Q: The target is 5-formyltetrahydrofolate cyclo-ligase from Staphylococcaceae: MDKKSLRQEKIKLMKAFAVEDQKPSADQYLTEALMHTSEYESAKRIGIVLSMPHEVDTYPIISKMISDNKKVYVPETNYKAKEMSFKHVDDLSNIGPDDKGINHVISDTEISNDLDLLIVPGLAFNDAGYRIGYGGGYFDKFLTHHQQSTISLIYDFQLDDFEIEAHDQPVQALIIATTK

The starting nanobody, numbered sequentially, is: QVQLQESGGGLVQAGGSLRLSCAASGGIDSVNYMGWFRQAPGKEREFVAASSLFTGSTYYADSVRGRFTISRDNAKNTVYLEMNSLKPEDTAVYYCAAMFSLDFLTDDVDDNGFWGQGTQVTVSS

Modelled complex:
């Protein structure tokens, strides 16, 4: 199955799962499992995405990270430069939509790519920690240029086989929620 | 596979209006956005407008906000771009897109989703 077809399949599966009764408990398991990792316990500066409705819900994770006194950073994409950087979130009330409706930090906070831990999103993952994302390659590019601990939080149906490209970068660990 | 067919392009005088249509066939439940991009001669393809298939929310580039309106007919899997107060700088090939994400713009056209063949819009002064 080519990468485009795999993206279609996983988006469809994630959308179907997002309305199931098991979604909240799967997301809670992923949150709790993350909090018990040594990577999380030792990290001070953590990068994480602002989730879309079909994705693993990162908003409760961000709330807990803030309450645990972690410095939390979320992506801010520069579309003209085609680069991703991370912007500090001090309070979820400072998150709002941009003119594309994409949530971002609306306050004037620190931008920094110096992270101890990065929670990396994706649509499909293999057993070696390689990912297929939405197609822009922003996380593979970021991982090529920055070193930090990396964890992905996934549903079991996101596991698959696919060909790895030369510039692809794996995450170091997967935490997998069972969905059946 | 998602296939997209644009129509409605043409020649119009400055200040005029056009309505573009894009009919989608195939499984659009596998994408998150439908919208429009445009490419003028010698320029990069740029975002124009999009609609979220999740929320129905609409998004516009600053250069077209207030002049263009994107809408969708869910029963026909069709998106429309109503273009009013057209200017010569709106001259471009307009591409319909069915996209996985709005964060992954233009340079990776085939990786970001599905694209139509384009329809020419020419605005004369």
């Amino acid at each position: 199955m080519d990468k485009k077809s795999l993206r279609q399949e996983k988006i469809k599966l994630m959308k179907a799962f997002a309305v199931e009764d098991q979604k909240p408990s799967a997301d809670q398991y992923l949150t709790e499992a993350l909090m018990h990792t040594s990577e999380y316990e030792s990290a001070k500066r953590i990068g994480i995405v602002l989730s879309m409705p079909h994705e693993v819900d990162t908003y409760p994770i961000i709330s807990k990270m803030i309450s645990d006194n972690k410095k939390v950073y979320v992506p801010e994409t520069n579309y003209k430069a085609k680069e991703m950087s991370f912007k500090h979130v001090d309070d979820l009330s400072n998150i709002g939509p941009d003119d594309k409706g994409i949530n971002h930090v609306i306050s004037d906070t620190e931008i920094s790519n110096d992270l101890d831990l990065l929670i990396v999103p994706g649509l499909a993952f293999n057993d070696a920690g390689y990912r297929i994302g939405y197609g822009g390659g922003y996380f593979d590019k970021f991982l090529t240029h920055h070193q930090q601990s990396t964890i992905s939080l996934i549903y079991d149906f996101q596991l698959d086989d696919f060909e790895i490209e030369a510039h692809d970068q794996p995450v170091q660990a997967l935490i997998i929620a069972t969905t059946k | 596979q998602v296939q997209l067919q644009e129509s409605g392009g043409g020649l119009v005088q400055a200040g005029g209006s056009l309505r573009l249509s894009c009919a989608a066939s195939g499984g659009i439940d596998s994408v998150n956005y439908m919208g429009w991009f445009r490419q003028a001669p010698g320029k990069e393809r740029e975002f124009v407008a999009a609609s979220s298939l999740f929320t129905g929310s609409t998004y516009y580039a600053d250069s077209v906000r207030g002049r263009f309106t994107i809408s969708r007919d869910n029963a026909k899997n069709t998106v429309y771009l109503e273009m009013n107060s057209l200017k010569p700088e709106d001259t471009a090939v307009y591409y319909c897109a069915a996209m996985f994400s709005l964060d992954f713009l233009t340079d990776d056209v085939d990786d970001n989703g599905f694209w139509g063949q384009g329809t020419q819009v020419t605005v004369s002064s």

A: Every structure and binding outcome here is computed rather than measured.

Q: What comes of changing the binder's serine 101 to aspartate? This CDR3 serine rests against the target's Tyr134.

A: Predicted binding is unchanged, so the starting design remains the current lead. Aspartate meets the same tyrosine, and its charge apparently adds nothing.

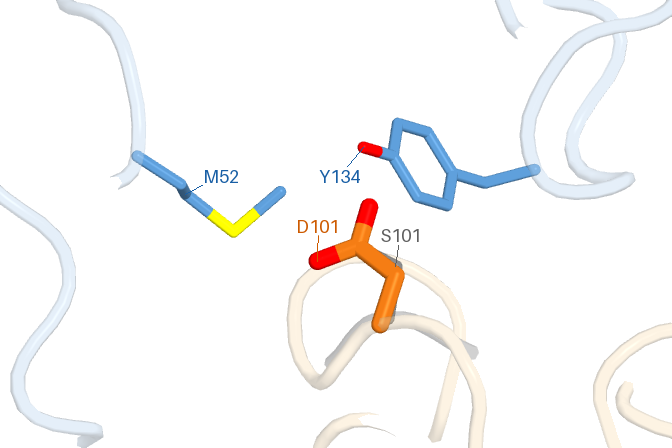
Serine 101 to aspartate near Met52 and Tyr134, with the old side chain gray, the new one orange and target residues blue. Here and below, any dashes link polar atoms that lie close in one sampled model; the text counts only contacts that most of the models share.

Q: And asparagine 112 to tryptophan, where CDR3 only grazes the target's Tyr134?

A: That is a large predicted loss, leaving no reliable binding pose. The bulky ring may not fit, or the loop may need asparagine to hold its shape.

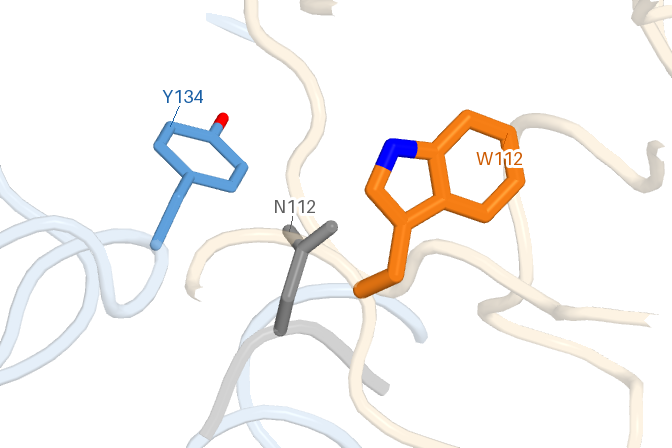
Asparagine 112 to tryptophan near target Tyr134, overlaid on the earlier pose.

Q: How about leucine 105 to glycine with threonine 106 to proline? In CDR3, the leucine brushes the target's Tyr79 and Tyr138, and the threonine its Lys82.

A: Predicted binding is improved, and this variant becomes the current lead. Neither new residue makes much contact, but the binder's Asp103 gains a backbone hydrogen bond to target Tyr79, and its Phe54 reaches target Val19. Flexible glycine beside rigid proline may favor a better-fitting turn, though their contributions cannot be separated.

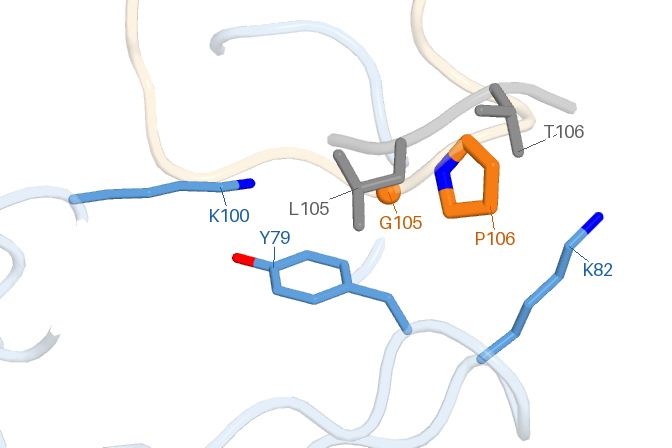
Leucine 105 to glycine and threonine 106 to proline, with target Tyr79, Lys82 and Lys100.

Q: What about aspartate 107 to glycine? This CDR3 residue forms a salt bridge with the target's Lys82.

A: The edit is computed to be unfavorable. Glycine cannot pair with the lysine, which likely costs the loop an anchor. The binder's Asp103 also loses its backbone bond to target Tyr79, and its Phe54 leaves target Ala18 and Val19.

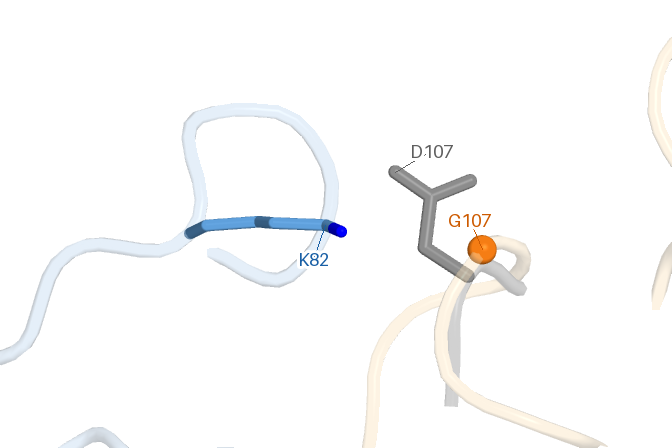
Aspartate 107 to glycine beside target Lys82.

Q: Take phenylalanine 104 to leucine, a CDR3 position in light contact with the target's Tyr79 and Lys100.

A: Predicted binding is reduced. Leucine skims the target's Gly135 and Gly136 instead, while the binder's Asp103 loses its hydrogen bonds to target Tyr79 and its contact with Ile102. The ring may help position that neighboring aspartate.

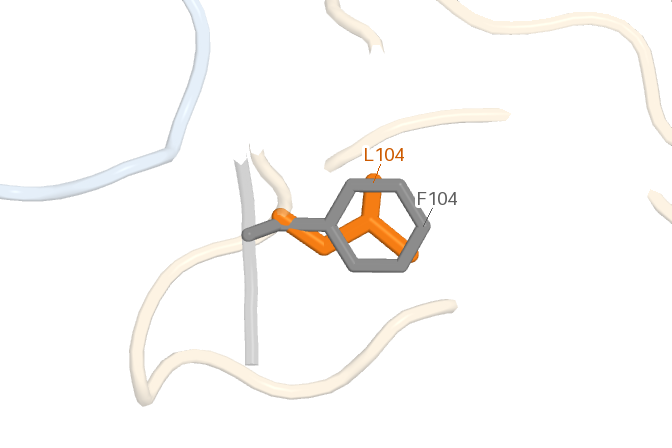
Phenylalanine 104 to leucine, with the old binder overlaid on the new pose.

Q: How does asparagine 112 to leucine fare, at that faint contact with the target's Tyr134?

A: It is predicted to be harmful, although leucine settles against target Gly135 and the binder's Phe104 gains a backbone bond to target Lys100. The contacts do not explain the loss.

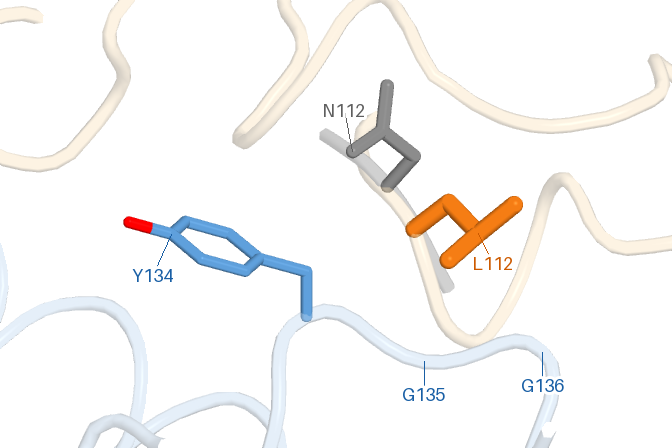
Asparagine 112 to leucine, with target Tyr134, Gly135 and Gly136.

Q: And methionine 99 to leucine, a CDR3 residue with no lasting hold on the target?

A: This is a predicted gain, and it joins Gly105 and Pro106 in the current lead. Leucine makes no consistent target contact either, so any benefit is probably indirect. Perhaps its less flexible side chain steadies the base of the loop.

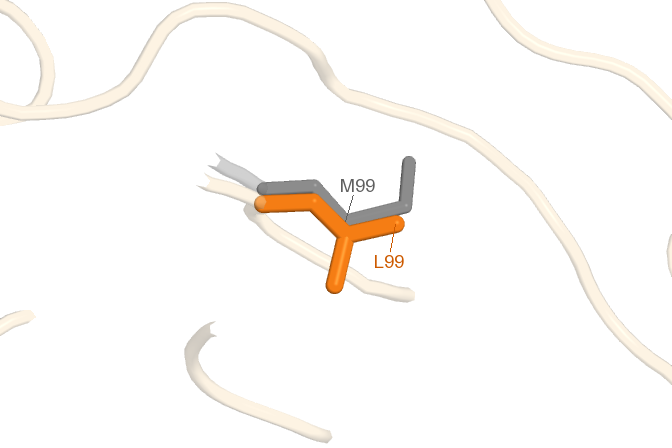
Methionine 99 to leucine, with no target residue close enough to draw.

Q: With Leu99 in the binder, what does asparagine 112 to leucine do? The asparagine still just brushes target Tyr134.

A: Predicted binding is sharply reduced. Leucine again lies against target Gly135, but the salt bridge from the binder's Asp107 to target Lys82 disappears. Replacing asparagine may disturb the loop several residues away.

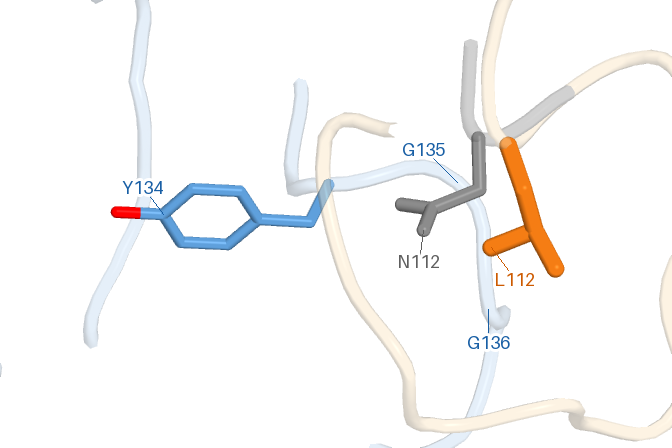
Asparagine 112 to leucine near target Tyr134, Gly135 and Gly136.

Q: What of serine 101 to aspartate plus valine 109 to leucine? The serine touches target Tyr134, while the valine, also in CDR3, has no regular partner on the target.

A: The pair is predicted to be harmless, and the current lead stays. Aspartate adds target Met52 to its contacts, leucine finds no stable partner, and the binder's Asp108 hydrogen-bonds to target Tyr138. These extra contacts seem to bring no net benefit.

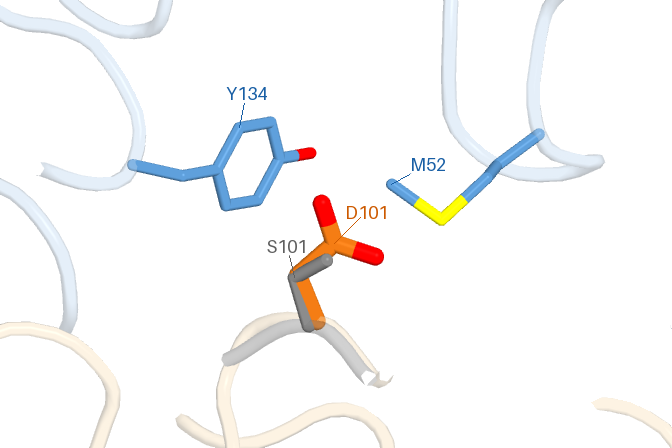
Serine 101 to aspartate, with target Met52 and Tyr134.

Q: In CDR2, the ring at position 54 lies against the target's Lys15, Ala18, Val19 and Pro53. What follows from phenylalanine 54 to threonine?

A: A predicted loss. Threonine only skims Lys15, and the binder's Thr55 loses target Pro53. A small polar side chain probably cannot cover this largely nonpolar patch, where a helix meets a loop.

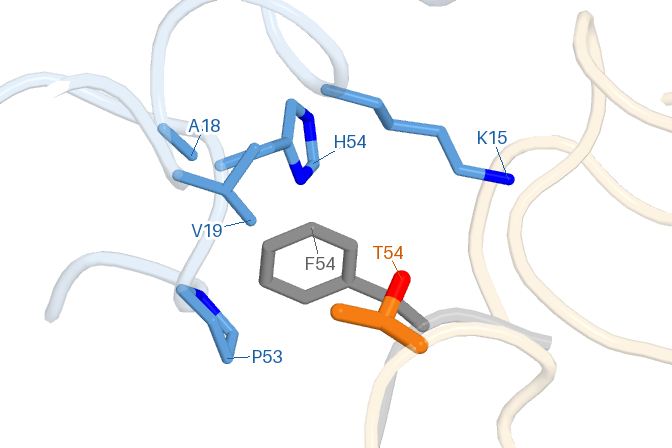
Phenylalanine 54 to threonine, with target Lys15, Ala18, Val19, Pro53 and His54.

Q: And tyrosine 33 to isoleucine with asparagine 112 to glutamine? The CDR1 tyrosine grazes target Met52, and the asparagine target Tyr134.

A: Together they are computed to be strongly unfavorable, and no dependable pose emerges. Glutamine keeps the amide but lengthens the side chain, which may upset a sensitive position. Losing the tyrosine could equally be responsible.

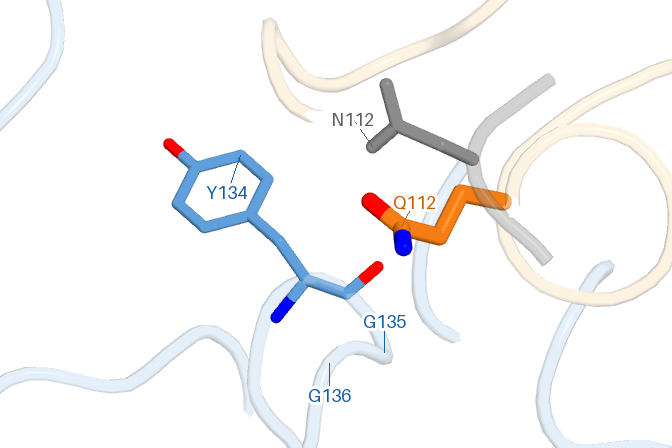
Asparagine 112 to glutamine, with target Tyr134, Gly135 and Gly136.

Q: What does serine 101 to aspartate do alone in the current lead, where serine sits against target Tyr134?

A: Here it is predicted to be harmful. The tyrosine contact persists, so the contacts offer no explanation. Aspartate at this position ranges from neutral to unfavorable, apparently depending on the surrounding sequence.

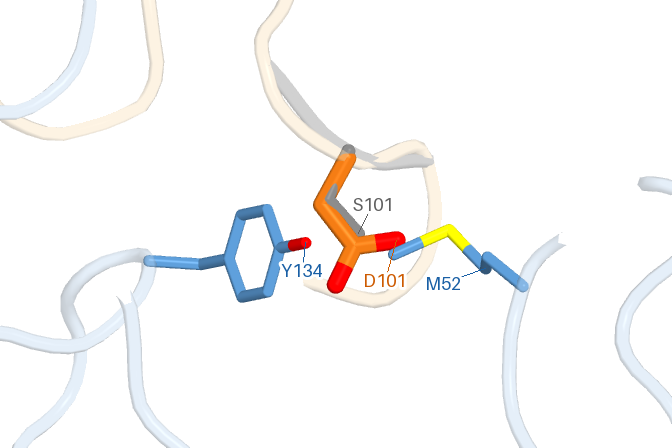
Serine 101 to aspartate beside target Met52 and Tyr134.

Q: Consider aspartate 29 to glycine with glycine 113 to asparagine. The CDR1 aspartate has a salt bridge to target Lys12 and a backbone bond to Lys15. The CDR3 glycine has a backbone bond to target Lys4.

A: The result is a large predicted loss, with no trustworthy pose. One edit removes a charge facing the target's lysine-rich helix, and the other may strain a backbone suited to glycine. Either or both could matter.

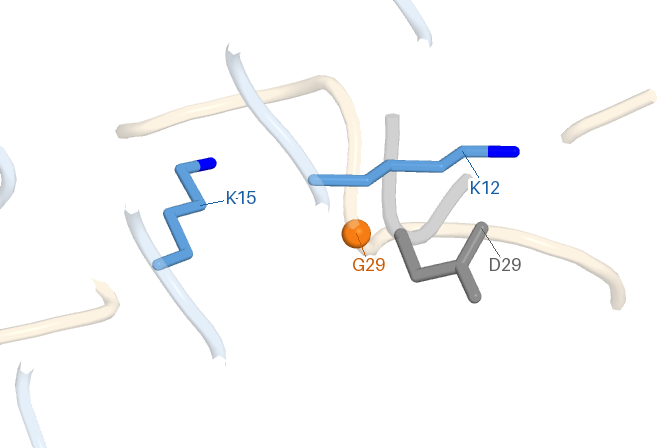
Aspartate 29 to glycine, with target Lys12 and Lys15.

Q: How does aspartate 107 to glycine fare alongside the binder's Leu99? The aspartate still pairs with target Lys82.

A: Predicted binding is again reduced. Glycine lies loosely by target Gly135 and Gly136, and the binder's Asp103 gains a bond to target Thr77 while losing its backbone bond to Tyr79. CDR2 contacts thin too, suggesting that the salt bridge helps seat the whole binder.

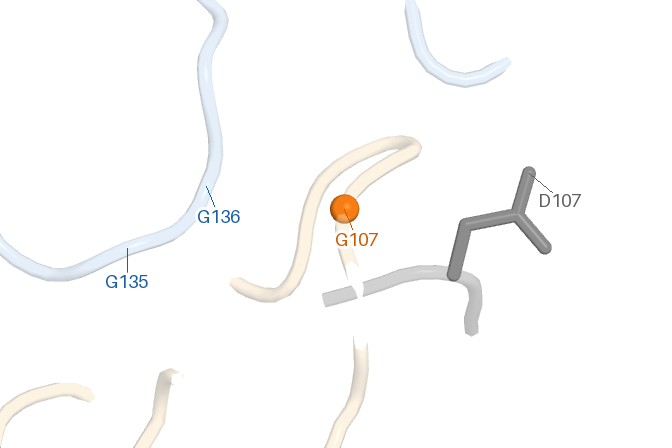
Aspartate 107 to glycine near target Gly135 and Gly136, with the old binder overlaid on the new pose.

Q: What about valine 31 to isoleucine with asparagine 112 to leucine? The CDR1 valine has a backbone bond to target Lys15, and the asparagine lightly touches target Tyr134.

A: This variant is predicted to be very harmful. Isoleucine keeps the bond and leucine brushes target Tyr134 and Gly135, but the binder loses its salt bridge to Lys82, a backbone bond to Tyr79 and a contact with Pro53. Leucine 112 alone already gives a large predicted loss, so it could account for this one.

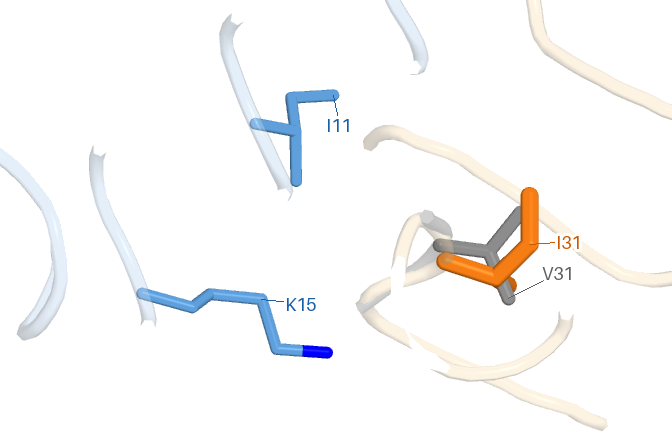
Valine 31 to isoleucine, with target Ile11 and Lys15.

Q: And valine 31 to isoleucine by itself, at that backbone bond to target Lys15?

A: It is computed to be unfavorable. The bond survives, so the cause is unclear, though there may be little room for an extra carbon.

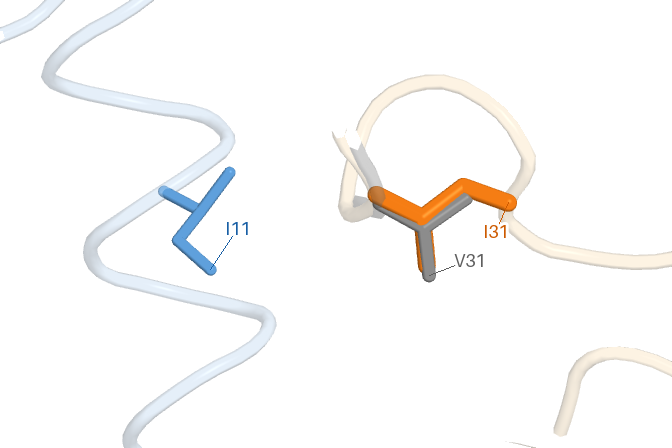
Valine 31 to isoleucine near target Ile11.

Q: What comes of phenylalanine 54 to histidine with aspartate 107 to arginine? The ring covers the target's Lys15, Ala18, Val19 and Pro53, and the aspartate pairs with its Lys82.

A: Predicted binding is greatly reduced, and no convincing pose remains. Histidine brings polarity to a greasy patch, while arginine puts a positive charge near a lysine. Both are plausible causes.

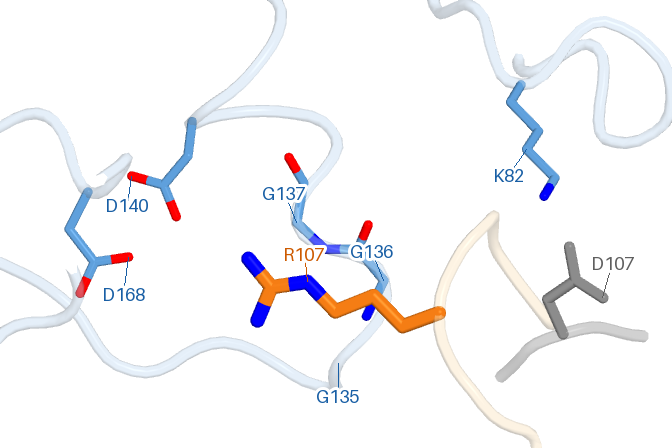
Aspartate 107 to arginine, overlaid on the earlier pose, with target Lys82, Gly135, Gly136, Gly137, Asp140 and Asp168.

Q: And leucine 102 to phenylalanine with aspartate 108 to glycine, both in CDR3? The leucine rests on target Lys100 and bonds to it through the backbone. The aspartate grazes target Tyr79, Gly136 and Tyr138.

A: They give a large predicted loss. Phenylalanine touches target Lys100 and Ile102 but lacks the backbone bond, and glycine only skims target Gly135. The binder gains contacts with target Tyr138 while CDR2 loses Val19 and Pro53. This suggests a shifted fit, though neither edit can be singled out.

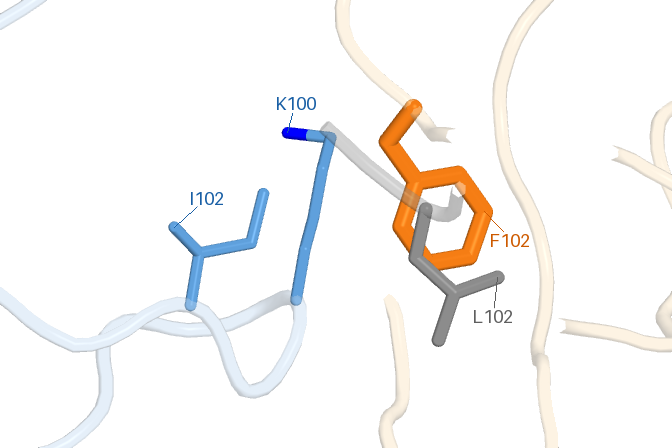
Leucine 102 to phenylalanine, with target Lys100 and Ile102.

Q: Which design comes out best?

A: It carries methionine 99 to leucine, leucine 105 to glycine and threonine 106 to proline. Its predicted binding is greatly improved over the start, with moderate confidence in the interface. Its sequence is: QVQLQESGGGLVQAGGSLRLSCAASGGIDSVNYMGWFRQAPGKEREFVAASSLFTGSTYYADSVRGRFTISRDNAKNTVYLEMNSLKPEDTAVYYCAALFSLDFGPDDVDDNGFWGQGTQVTVSS

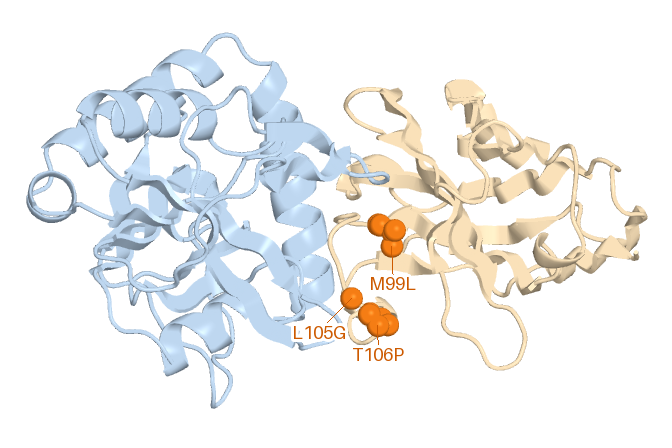
The final complex, with the target pale blue, the binder pale orange and the changed side chains as orange spheres.

Q: What does this target want from a binder?

A: The predictions favor acidic side chains facing its lysines: binder Asp107 at Lys82 and, less certainly, Asp29 at Lys12. They favor aromatic rings at binder position 54, over target Ala18, Val19 and Pro53, and at 104, beside the binder's Asp103, which hydrogen-bonds to target Tyr79.

The binder's Phe100 and Phe114 cover the target helix around Lys4 and Gln8, and its Phe47 and Tyr59 meet target Lys100, though no variant tests these four.

The predicted gains come from residues with little or no target contact, Leu99 and the Gly105–Pro106 pair, probably by shaping CDR3. The predictions favor keeping the binder's Asn112, Val31 and Ser101, and they disfavor a small polar residue at 54, loss of the negative charge at 107, and bulky nonpolar side chains at 112.